# Questions at the Interface: A Three-Helix Minibinder on an Antitoxin Toxin-Binding Domain

The target is an antitoxin Xre/MbcA/ParS-like toxin-binding domain-containing protein from Cyanophyceae. The binder is a 68-residue minibinder. Every structure and every outcome here comes from a computer model's prediction; nothing has been measured in an assay.

Target sequence: MARFTVQDEEKLRLLKSLDEEEQQKLMDILTKYSGLQDQKMDERADRLLERSFSPKERLELEFETLAQAFEYRRRLLSDTITASRVAEILGTSRQTPHDRVKAQTLLAVQDNGALRFPLWQFDPEGPDGVLRGFPAVLKALQFSDFAKLSWFVRPNPFLDGRTPKEALKQGDYEAVLQEAEAAGYGQN

Starting binder sequence: MREEIKEVRKFKRKIKNERKQNPPVALRILFYYIKKLRESGNKSEVVEYLILFFFDLLFDFLEEIFDD

The two are predicted to dock like this:
């Protein structure tokens, strides 16, 4: 049995951090992507990046990046609830959470065929049961639902290092809205 | 700080240009840029923001290329 290096140990740790479903998705992506790679693709990529990659380096790059991205996604989804729990919190029918996602007054992402709602958006003392200013910010973002979730919880240099979620809770509605509008407008 | 945002926009545009014509090339550019940022040794909030932003882009990209 070959002796593992420190780098091999890190790759094994990353793989073990993923559940079985995530591991299968990662392997499916690697297989499909391998089928898209050819000499012309490699030469163009090397020229644009001003370096070359061995086949081993390419696979390591792909595996490490995907594993880290799936770990990040799991972390973002760890504090989410079901539509039925949302209906309980809001005191509404079971259809209301779906309707509010469609109207962009609640945020949800699809995960394994079900909607998952970030718990942090709810505020019993807020208008319609959510953080004050949240629907306006949500409507201003022109991202996928997952990217909106990520945007709300990542530190933002233009909010003095606060997350948009934190800034909304602190009452800085105008600053957060301006950031959301800038993110959607200037991106193309 | 403003310079890092300009760099992000520049890379995002380069990836967008390759995305339609050469999807596998665009994806490798994205993989490499994420790795480069993570390995920079720079732990500032701006670099953390950029890494997470590119993870979001990666998931959007994978969905476009590989979802049925």
């Amino acid at each position: 049995m070959a002796r593992f290096t420190v780098q091999d140990e890190e790759k094994l740790r990353l793989l073990k951090s993923l559940d079985e479903e995530e591991q299968q998705k990662l392997m499916d992506i690697l297989t499909k992507y391998s089928g898209l790679q050819d000499q012309k693709m490699d030469e163009r990529a090397d020229r644009l990046l001003e370096r070359s990659f061995s086949p081993k380096e390419r696979l390591e790059l792909e595996f490490e990046t995907l594993a880290q991205a799936f770990e990040y996604r799991r972390r973002l989804l760890s504090d989410t609830i079901t539509a039925s729990r949302v209906a309980e919190i809001l005191g509404t029918s079971r259809q209301t959470p779906h309707d509010r996602v469609k109207a962009q007054t609640l945020l949800a992402v699809q995960d394994n065929g079900a909607l998952r709602f970030p718990l942090w958006q709810f505020d019993p003392e807020g208008p319609d049961g959510v953080l004050r200013g949240f629907p306006a910010v949500l409507k201003a973002l022109q991202f996928s639902d997952f990217a909106k979730l990520s945007w709300f919880v990542r530190p933002n240099p233009f909010l003095d290092g606060r997350t948009p979620k934190e800034a909304l809770k602190q009452g800085d509605y105008e600053a957060v809205l301006q950031e959301a509008e800038a993110a959607g407008y200037g991106q193309n | 700080m403003r310079e890092e945002i300009k760099e992000v926009r520049k890379f995002k545009r380069k990836i967008k240009n390759e995305r339609k014509q050469n999807p596998p090339v665009a994806l490798r550019i994205l993989f490499y840029y994420i790795k480069k940022l993570r390995e920079s040794g720079n732990k500032s909030e701006v670099v953390e923001y950029l890494i997470l932003f590119f993870f979001d882009l990666l998931f959007d990209f994978l969905e476009e290329i590989f979802d049925d």

How does the starting design sit? Its helix 2 lies against the target's helices: the binder's Phe31 packs on target residues Tyr33, Leu61, Glu62, Thr65 and Leu66, while its Arg28 forms a salt bridge with target Asp42. Helix 3 adds a second face, where Phe59 packs on target Ala69, Phe70, Arg73 and Phe146, and Asp56 forms a salt bridge with target Arg154. Helix 1 contributes less, chiefly a salt bridge from Glu18 to target Arg44. This design is the first template.

## The Phe59 pocket and the Asp42 contact

Problem: Would it be possible to say how binding shifts, if at all, when the template takes Leu58 to Thr and Phe59 to Met, both in helix 3?

Solution: It is predicted to shift downward, so the template stays. Phe59 packs on target Ala69, Phe70, Arg73 and Phe146; Met59 keeps only Ala69 and Phe70. Next door, Leu58 merely grazes Thr65, Leu66 and Ala69, and Thr58 grazes Leu66 alone. A likely reason is that methionine, lacking the aromatic ring, fills this pocket less completely, though the pair was tested together.

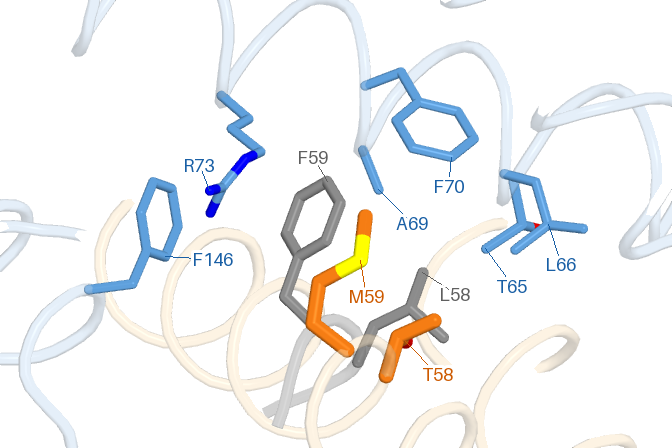
Close-up of Phe59 to Met and Leu58 to Thr, old side chains gray and new ones orange, with target residues Thr65, Leu66, Ala69, Phe70, Arg73 and Phe146 in blue. Each close-up shows one of several predicted models, with close polar atoms joined by dashes; only those that persist from model to model count as bonds in the text.

Problem: I'm curious whether Lys12 to Asp in helix 1, with Arg28 to Val in helix 2, leaves the target bound more firmly than the template does.

Solution: No, less firmly, by prediction, and the template is kept. Arg28 has a hydrogen bond to target Gln37 and a salt bridge with target Asp42; Val28 loses both, along with packing on Met41. Its backbone hydrogen bond to Tyr33 survives, since that does not depend on the side chain. Position 12 only brushes target Gln187 before and after. The probable cost is the missing positive charge opposite Asp42.

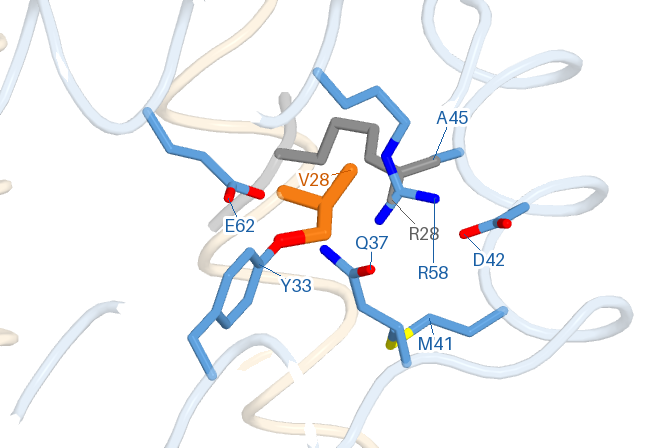
Close-up of Arg28 to Val with target residues Tyr33, Gln37, Met41, Asp42, Ala45, Arg58 and Glu62.

## Helix 1 and the Leu49 to Phe53 stretch

Problem: Up, down or flat: how does a mutant with Val8 to Leu and Lys16 to Tyr, both in helix 1, affect binding?

Solution: Up, according to the model, and both substitutions carry forward into a new template. The contacts do not explain why. Position 8 has no steady target contact with either residue, and Lys16's light touch on target Asn188 disappears with Tyr16. Elsewhere, binder Pro24 gains packing on target Tyr33 while Glu18 loses its packing on Leu48.

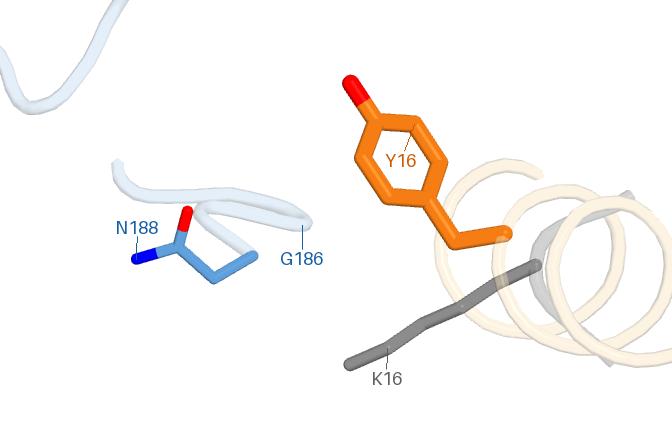
Close-up of Lys16 to Tyr with target residues Gly186 and Asn188.

Problem: Is the interaction with the target likely to be reinforced by Tyr32 to Phe in helix 2 together with Phe66 to Leu near the end of helix 3?

Solution: No, it is likely undermined, so the template is unchanged. Tyr32 packs on target Leu49, Arg51 and Phe53; Phe32 keeps the first and last but loses Arg51. Phe66 packs on target Ile29, Lys32, Tyr33 and Leu36, whereas Leu66 holds only Ile29. The smaller, ringless leucine probably covers less of that surface, but the two substitutions cannot be separated here.

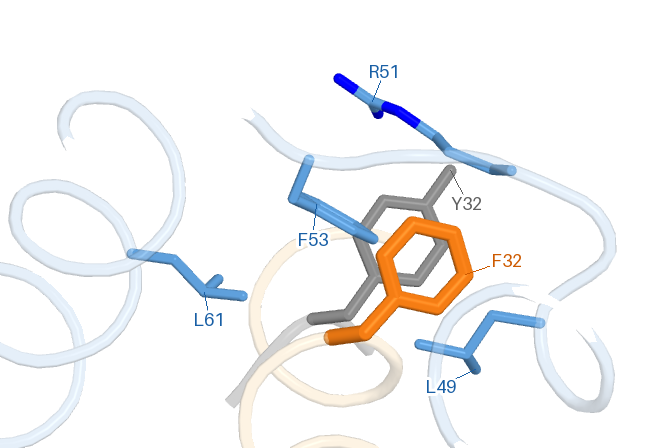
Close-up of Tyr32 to Phe with target residues Leu49, Arg51, Phe53 and Leu61.

## The proline loop and the Asn188 edge

Problem: How does the mutant with Glu45 to Leu and Leu58 to Thr, both in helix 3, stack up against the template on binding?

Solution: Ahead of it, in the prediction, and it becomes the new template. Glu45 has no steady contact, while Leu45 packs on target Pro155, Pro157 and Gly161. Nonpolar leucine plausibly suits this proline-rich loop better than a charged side chain. Thr58 still only grazes the target, at Leu66 and Ala69. Elsewhere, Lys12 now packs on Asn188, Val46 on Pro157 and Glu18 on Leu48, while Phe66 loses Ile29. The Leu58 substitution also appears in the weaker Met59 mutant, so its own effect remains unknown.

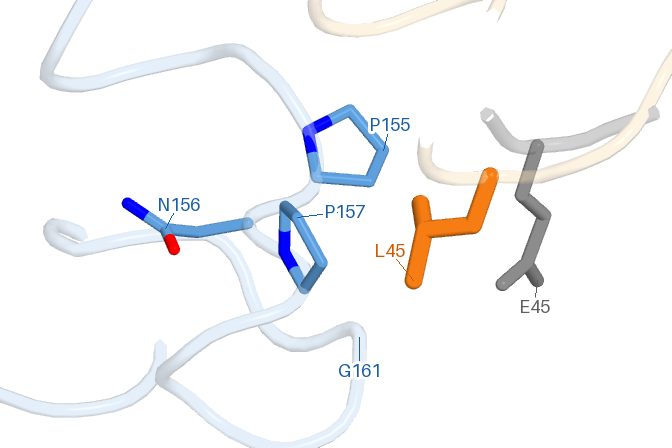
Close-up of Glu45 to Leu with target residues Pro155, Asn156, Pro157 and Gly161.

Problem: True or false: the mutant with Lys12 to Leu in helix 1 and Lys43 to His in the loop before helix 3 binds the target about as well as the template.

Solution: False; it is predicted to bind worse, and the template stands. Lys12 packs on target Asn188, and Leu12 has no steady contact. Position 43 touches nothing reliably in either form. Losing a polar partner for Asn188 may contribute, but this is a peripheral contact and the evidence for its importance is thin.

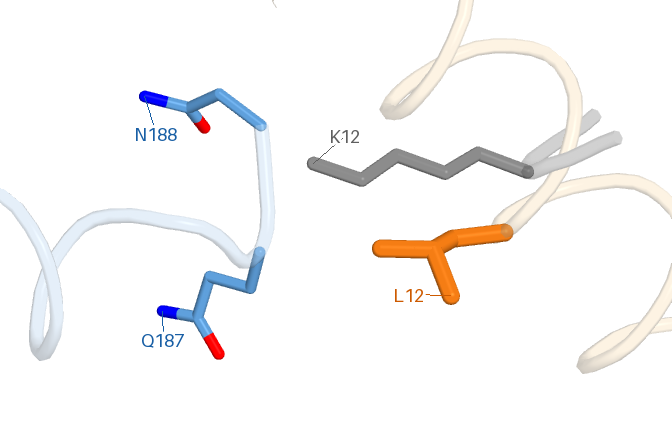
Close-up of Lys12 to Leu with target residues Gln187 and Asn188.

## The hydrophobic faces of helices 2 and 3

Problem: How does binding shift, if at all, with Phe31 to Ala in helix 2 and Leu52 to Gly in helix 3?

Solution: It shifts sharply downward in the model, and the template is retained. Phe31 packs on target Tyr33, Leu61, Glu62, Thr65 and Leu66; Ala31 reaches only Leu61 and Thr65. Leu52 packs on target Tyr72 and Arg154, contacts that Gly52 reduces to a graze. The backbone hydrogen bonds from binder Pro24 and Arg28 to target Tyr33 vanish too. Both substitutions strip away nonpolar bulk, which probably leaves the interface underfilled.

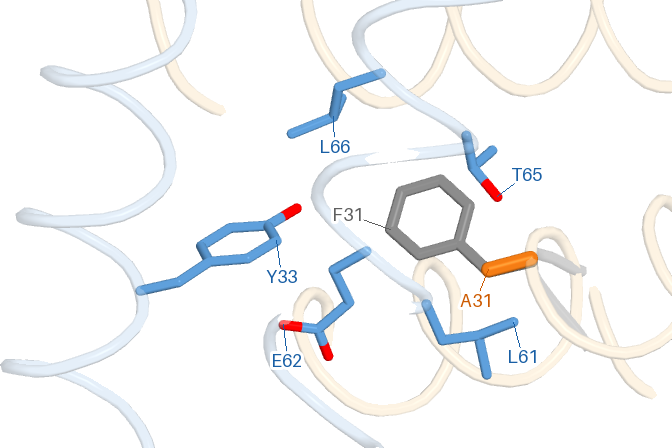
Close-up of Phe31 to Ala with target residues Tyr33, Leu61, Glu62, Thr65 and Leu66.

Problem: Does combining Leu27 to Ala in helix 2 with Tyr49 to Leu in helix 3 leave the target bound more firmly than the template does?

Solution: No, far less firmly, as predicted, so the template remains. In it, Leu27 packs on target Tyr33, and Tyr49 packs on Arg154, Asn156 and Pro157. The model cannot place this mutant with confidence, so its new contacts cannot be read. Both positions lose size, and Tyr49 also loses its aromatic ring; that may be the cause, without showing which matters more.

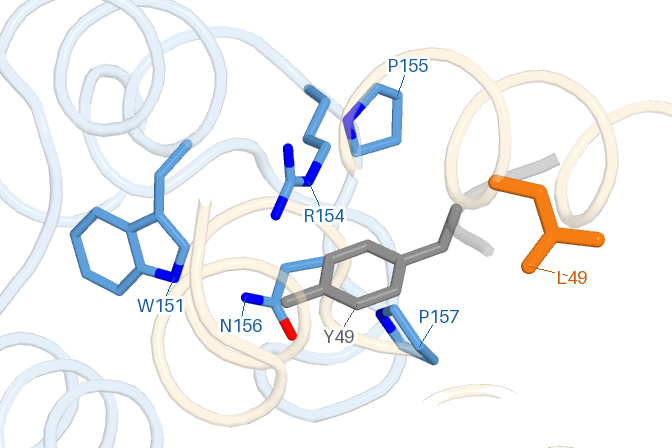
Close-up of Tyr49 to Leu, the mutant laid onto the earlier design's pose, with target residues Trp151, Arg154, Pro155, Asn156 and Pro157.

Problem: Up, down or flat: what happens to binding with Phe59 to His and Phe66 to Ile, both in helix 3?

Solution: Down, and by a large predicted margin; the template is kept. His59 gains a hydrogen bond to target Arg73 and still packs on Arg73 and Phe146, but loses Ala69 and Phe70. Ile66 exchanges target Lys32, Tyr33 and Leu36 for Ile29 alone. Histidine's greater polarity is probably a poor match for the nonpolar part of the Phe59 pocket, though Ile66 may share the blame.

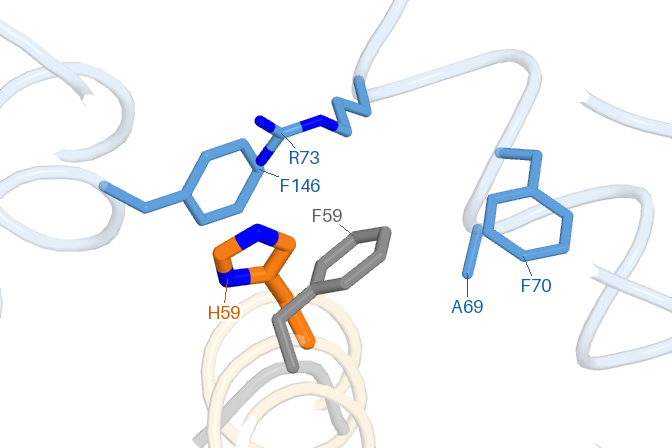
Close-up of Phe59 to His with target residues Ala69, Phe70, Arg73 and Phe146.

## The charged patch beside the aromatic pocket

Problem: Is binding likely to be reinforced by Arg28 to Tyr in helix 2 and Phe59 to Trp in helix 3?

Solution: No, likely undermined, and the template holds. Tyr28 gains packing on target Leu49, Phe53, Leu61 and Glu62, but gives up the hydrogen bond to Gln37, the packing on Met41 and the salt bridge with Asp42. Trp59 keeps all four of Phe59's packing partners and adds a hydrogen bond to the backbone of target Ala69. The lost charge pairing at position 28 is a reasonable suspect, although Trp59 is not cleared.

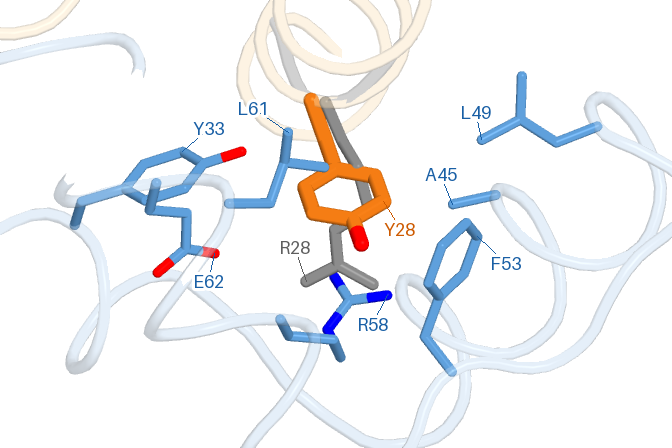
Close-up of Arg28 to Tyr with target residues Tyr33, Ala45, Leu49, Phe53, Arg58, Leu61 and Glu62.

Problem: How does the mutant with Glu18 to Gln in helix 1 and Phe59 to Met in helix 3 compare with the template?

Solution: Far behind it, by prediction, so nothing carries forward. Gln18 still packs on target Leu48 but loses the salt bridge with target Arg44, as expected for a neutral side chain. Met59 holds Phe70 and Phe146 but drops Ala69 and Arg73. Arg28 also loses its hydrogen bond to Gln37. The share owed to each substitution is unresolved.

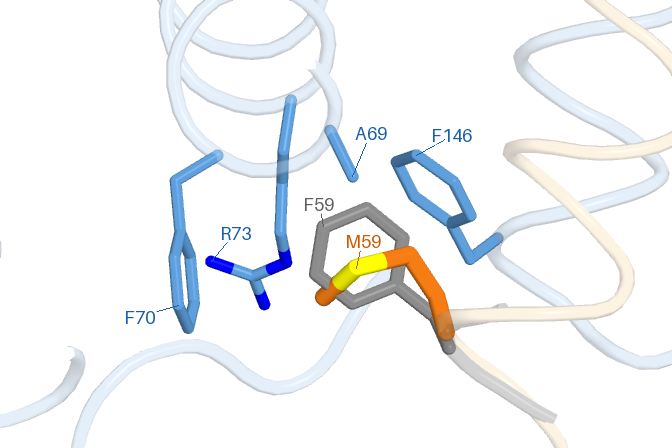
Close-up of Phe59 to Met with target residues Ala69, Phe70, Arg73 and Phe146.

## The Arg154 side of helix 3

Problem: True or false: with Leu52 to Met and Phe53 to Tyr, both in helix 3, the mutant and the template bind the target about equally.

Solution: True, about equally, in the model; the template is not replaced. Met52 packs on target Tyr72 and Arg154 just as Leu52 does, and position 53 only skims Arg154 either way. Methionine is probably tolerated because it is also nonpolar and of similar size. Lys12 loses its packing on Asn188 here without a visible penalty, which suggests that contact is not decisive.

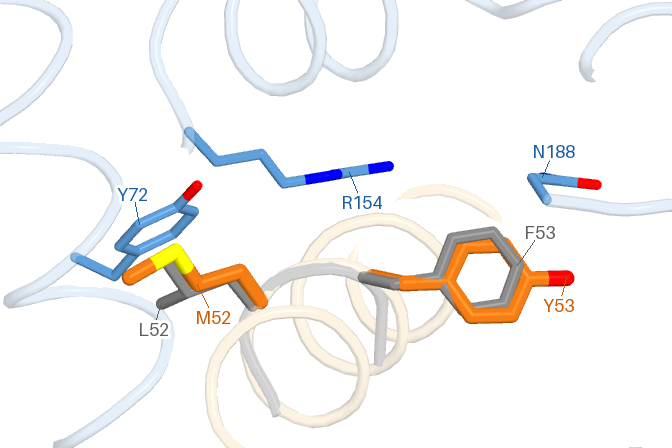
Close-up of Leu52 to Met and Phe53 to Tyr with target residues Tyr72, Arg154 and Asn188.

Problem: What shift in binding, if any, follows from Tyr49 to His and Phe53 to Leu in helix 3?

Solution: A large downward one is predicted, and the template stays. His49 keeps target Arg154 and Pro157 and gains a hydrogen bond to the backbone of Pro155, but loses Asn156. Leu53 actually packs more fully on Arg154 than Phe53 does. These gains evidently do not compensate; histidine's smaller, more polar ring may be a weaker partner for this surface.

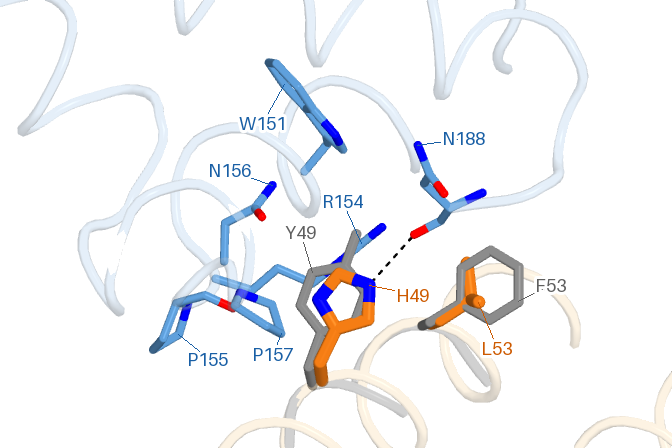
Close-up of Tyr49 to His and Phe53 to Leu with target residues Trp151, Arg154, Pro155, Asn156, Pro157 and Asn188.

## Charge and bulk at the helix contacts

Problem: Is the target held more firmly than by the template after Glu18 to Lys in helix 1 and Phe66 to Glu in helix 3?

Solution: No, much less firmly, the model expects, and the template is unchanged. Glu18 pairs with target Arg44, and Phe66 packs on target Lys32, Tyr33 and Leu36. The mutant has no reliable placement, so its contacts are unknown. Lys18 would bring positive charge toward positive Arg44, a likely source of repulsion, but Glu66 could contribute as well.

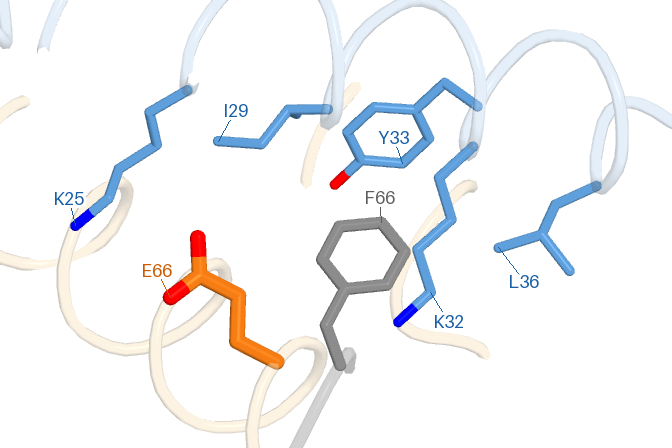
Close-up of Phe66 to Glu with target residues Lys25, Ile29, Lys32, Tyr33 and Leu36.

Problem: Up, down or flat: how do Leu27 to Phe in helix 2 and Leu52 to Phe in helix 3 affect binding?

Solution: Down, strongly, in the prediction, so the template survives. Phe27 still packs on target Tyr33, and Phe52 still packs on Tyr72 and Arg154. Arg28 loses its hydrogen bond to Gln37, and Lys12 its packing on Asn188, but these changes do not clearly explain so large a drop. Crowding by the bulkier rings is possible, not demonstrated.

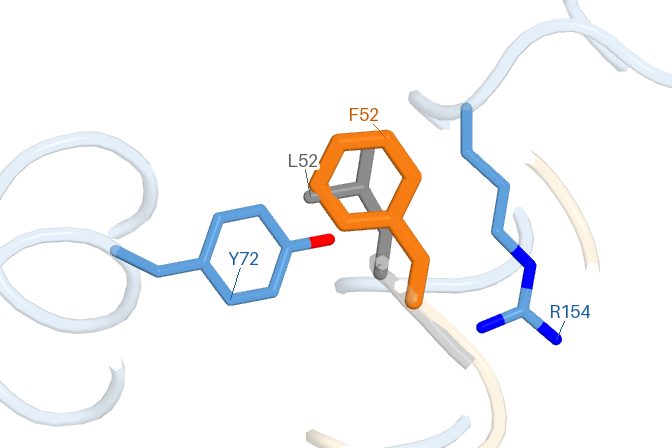
Close-up of Leu52 to Phe with target residues Tyr72 and Arg154.

## The best design

The overall best is the template that gained Leu45 and Thr58 on top of Leu8 and Tyr16. It is predicted to bind far better than the starting design.

Final binder sequence: MREEIKELRKFKRKIYNERKQNPPVALRILFYYIKKLRESGNKSLVVEYLILFFFDLTFDFLEEIFDD

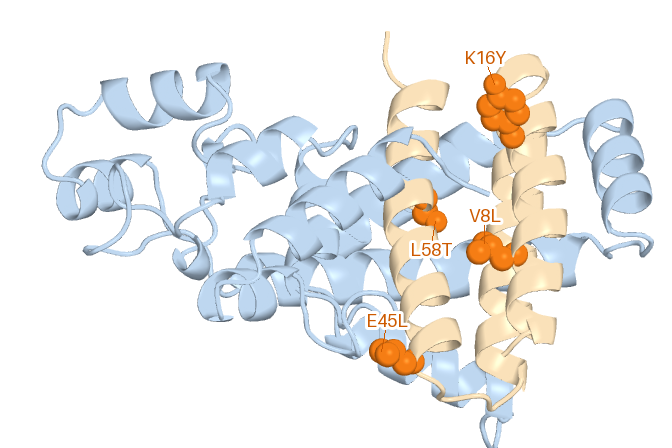
The whole final complex, with the target pale blue, the binder pale orange and the side chains that differ from the start shown as orange spheres.

## What this target wants from a binder

Which positions carry the interface? The predictions favor a large aromatic at binder position 31, against target Tyr33, Leu61 and Leu66, and phenylalanine at 59 and 66. Every replacement tried at those three comes out worse, though always with a partner substitution. Tyrosine at 49 is likewise favored beside target Arg154 and Pro157.

Where does charge belong? The predictions favor arginine at 28, facing target Asp42, and glutamate at 18, facing target Arg44. At 45, beside the target's prolines, leucine is favored over glutamate, though it arrived together with Thr58.

How much room is there? Leucine suits 27, where both alanine and phenylalanine accompany large losses. At 52, leucine and methionine look interchangeable, while glycine and phenylalanine appear in much weaker mutants.

What should be avoided? Shrinking the nonpolar contacts, neutralizing or reversing the charged pairs, and assuming that a new hydrogen bond repays lost packing. The gain from Leu8 and Tyr16 is a reminder that contacts alone do not explain everything.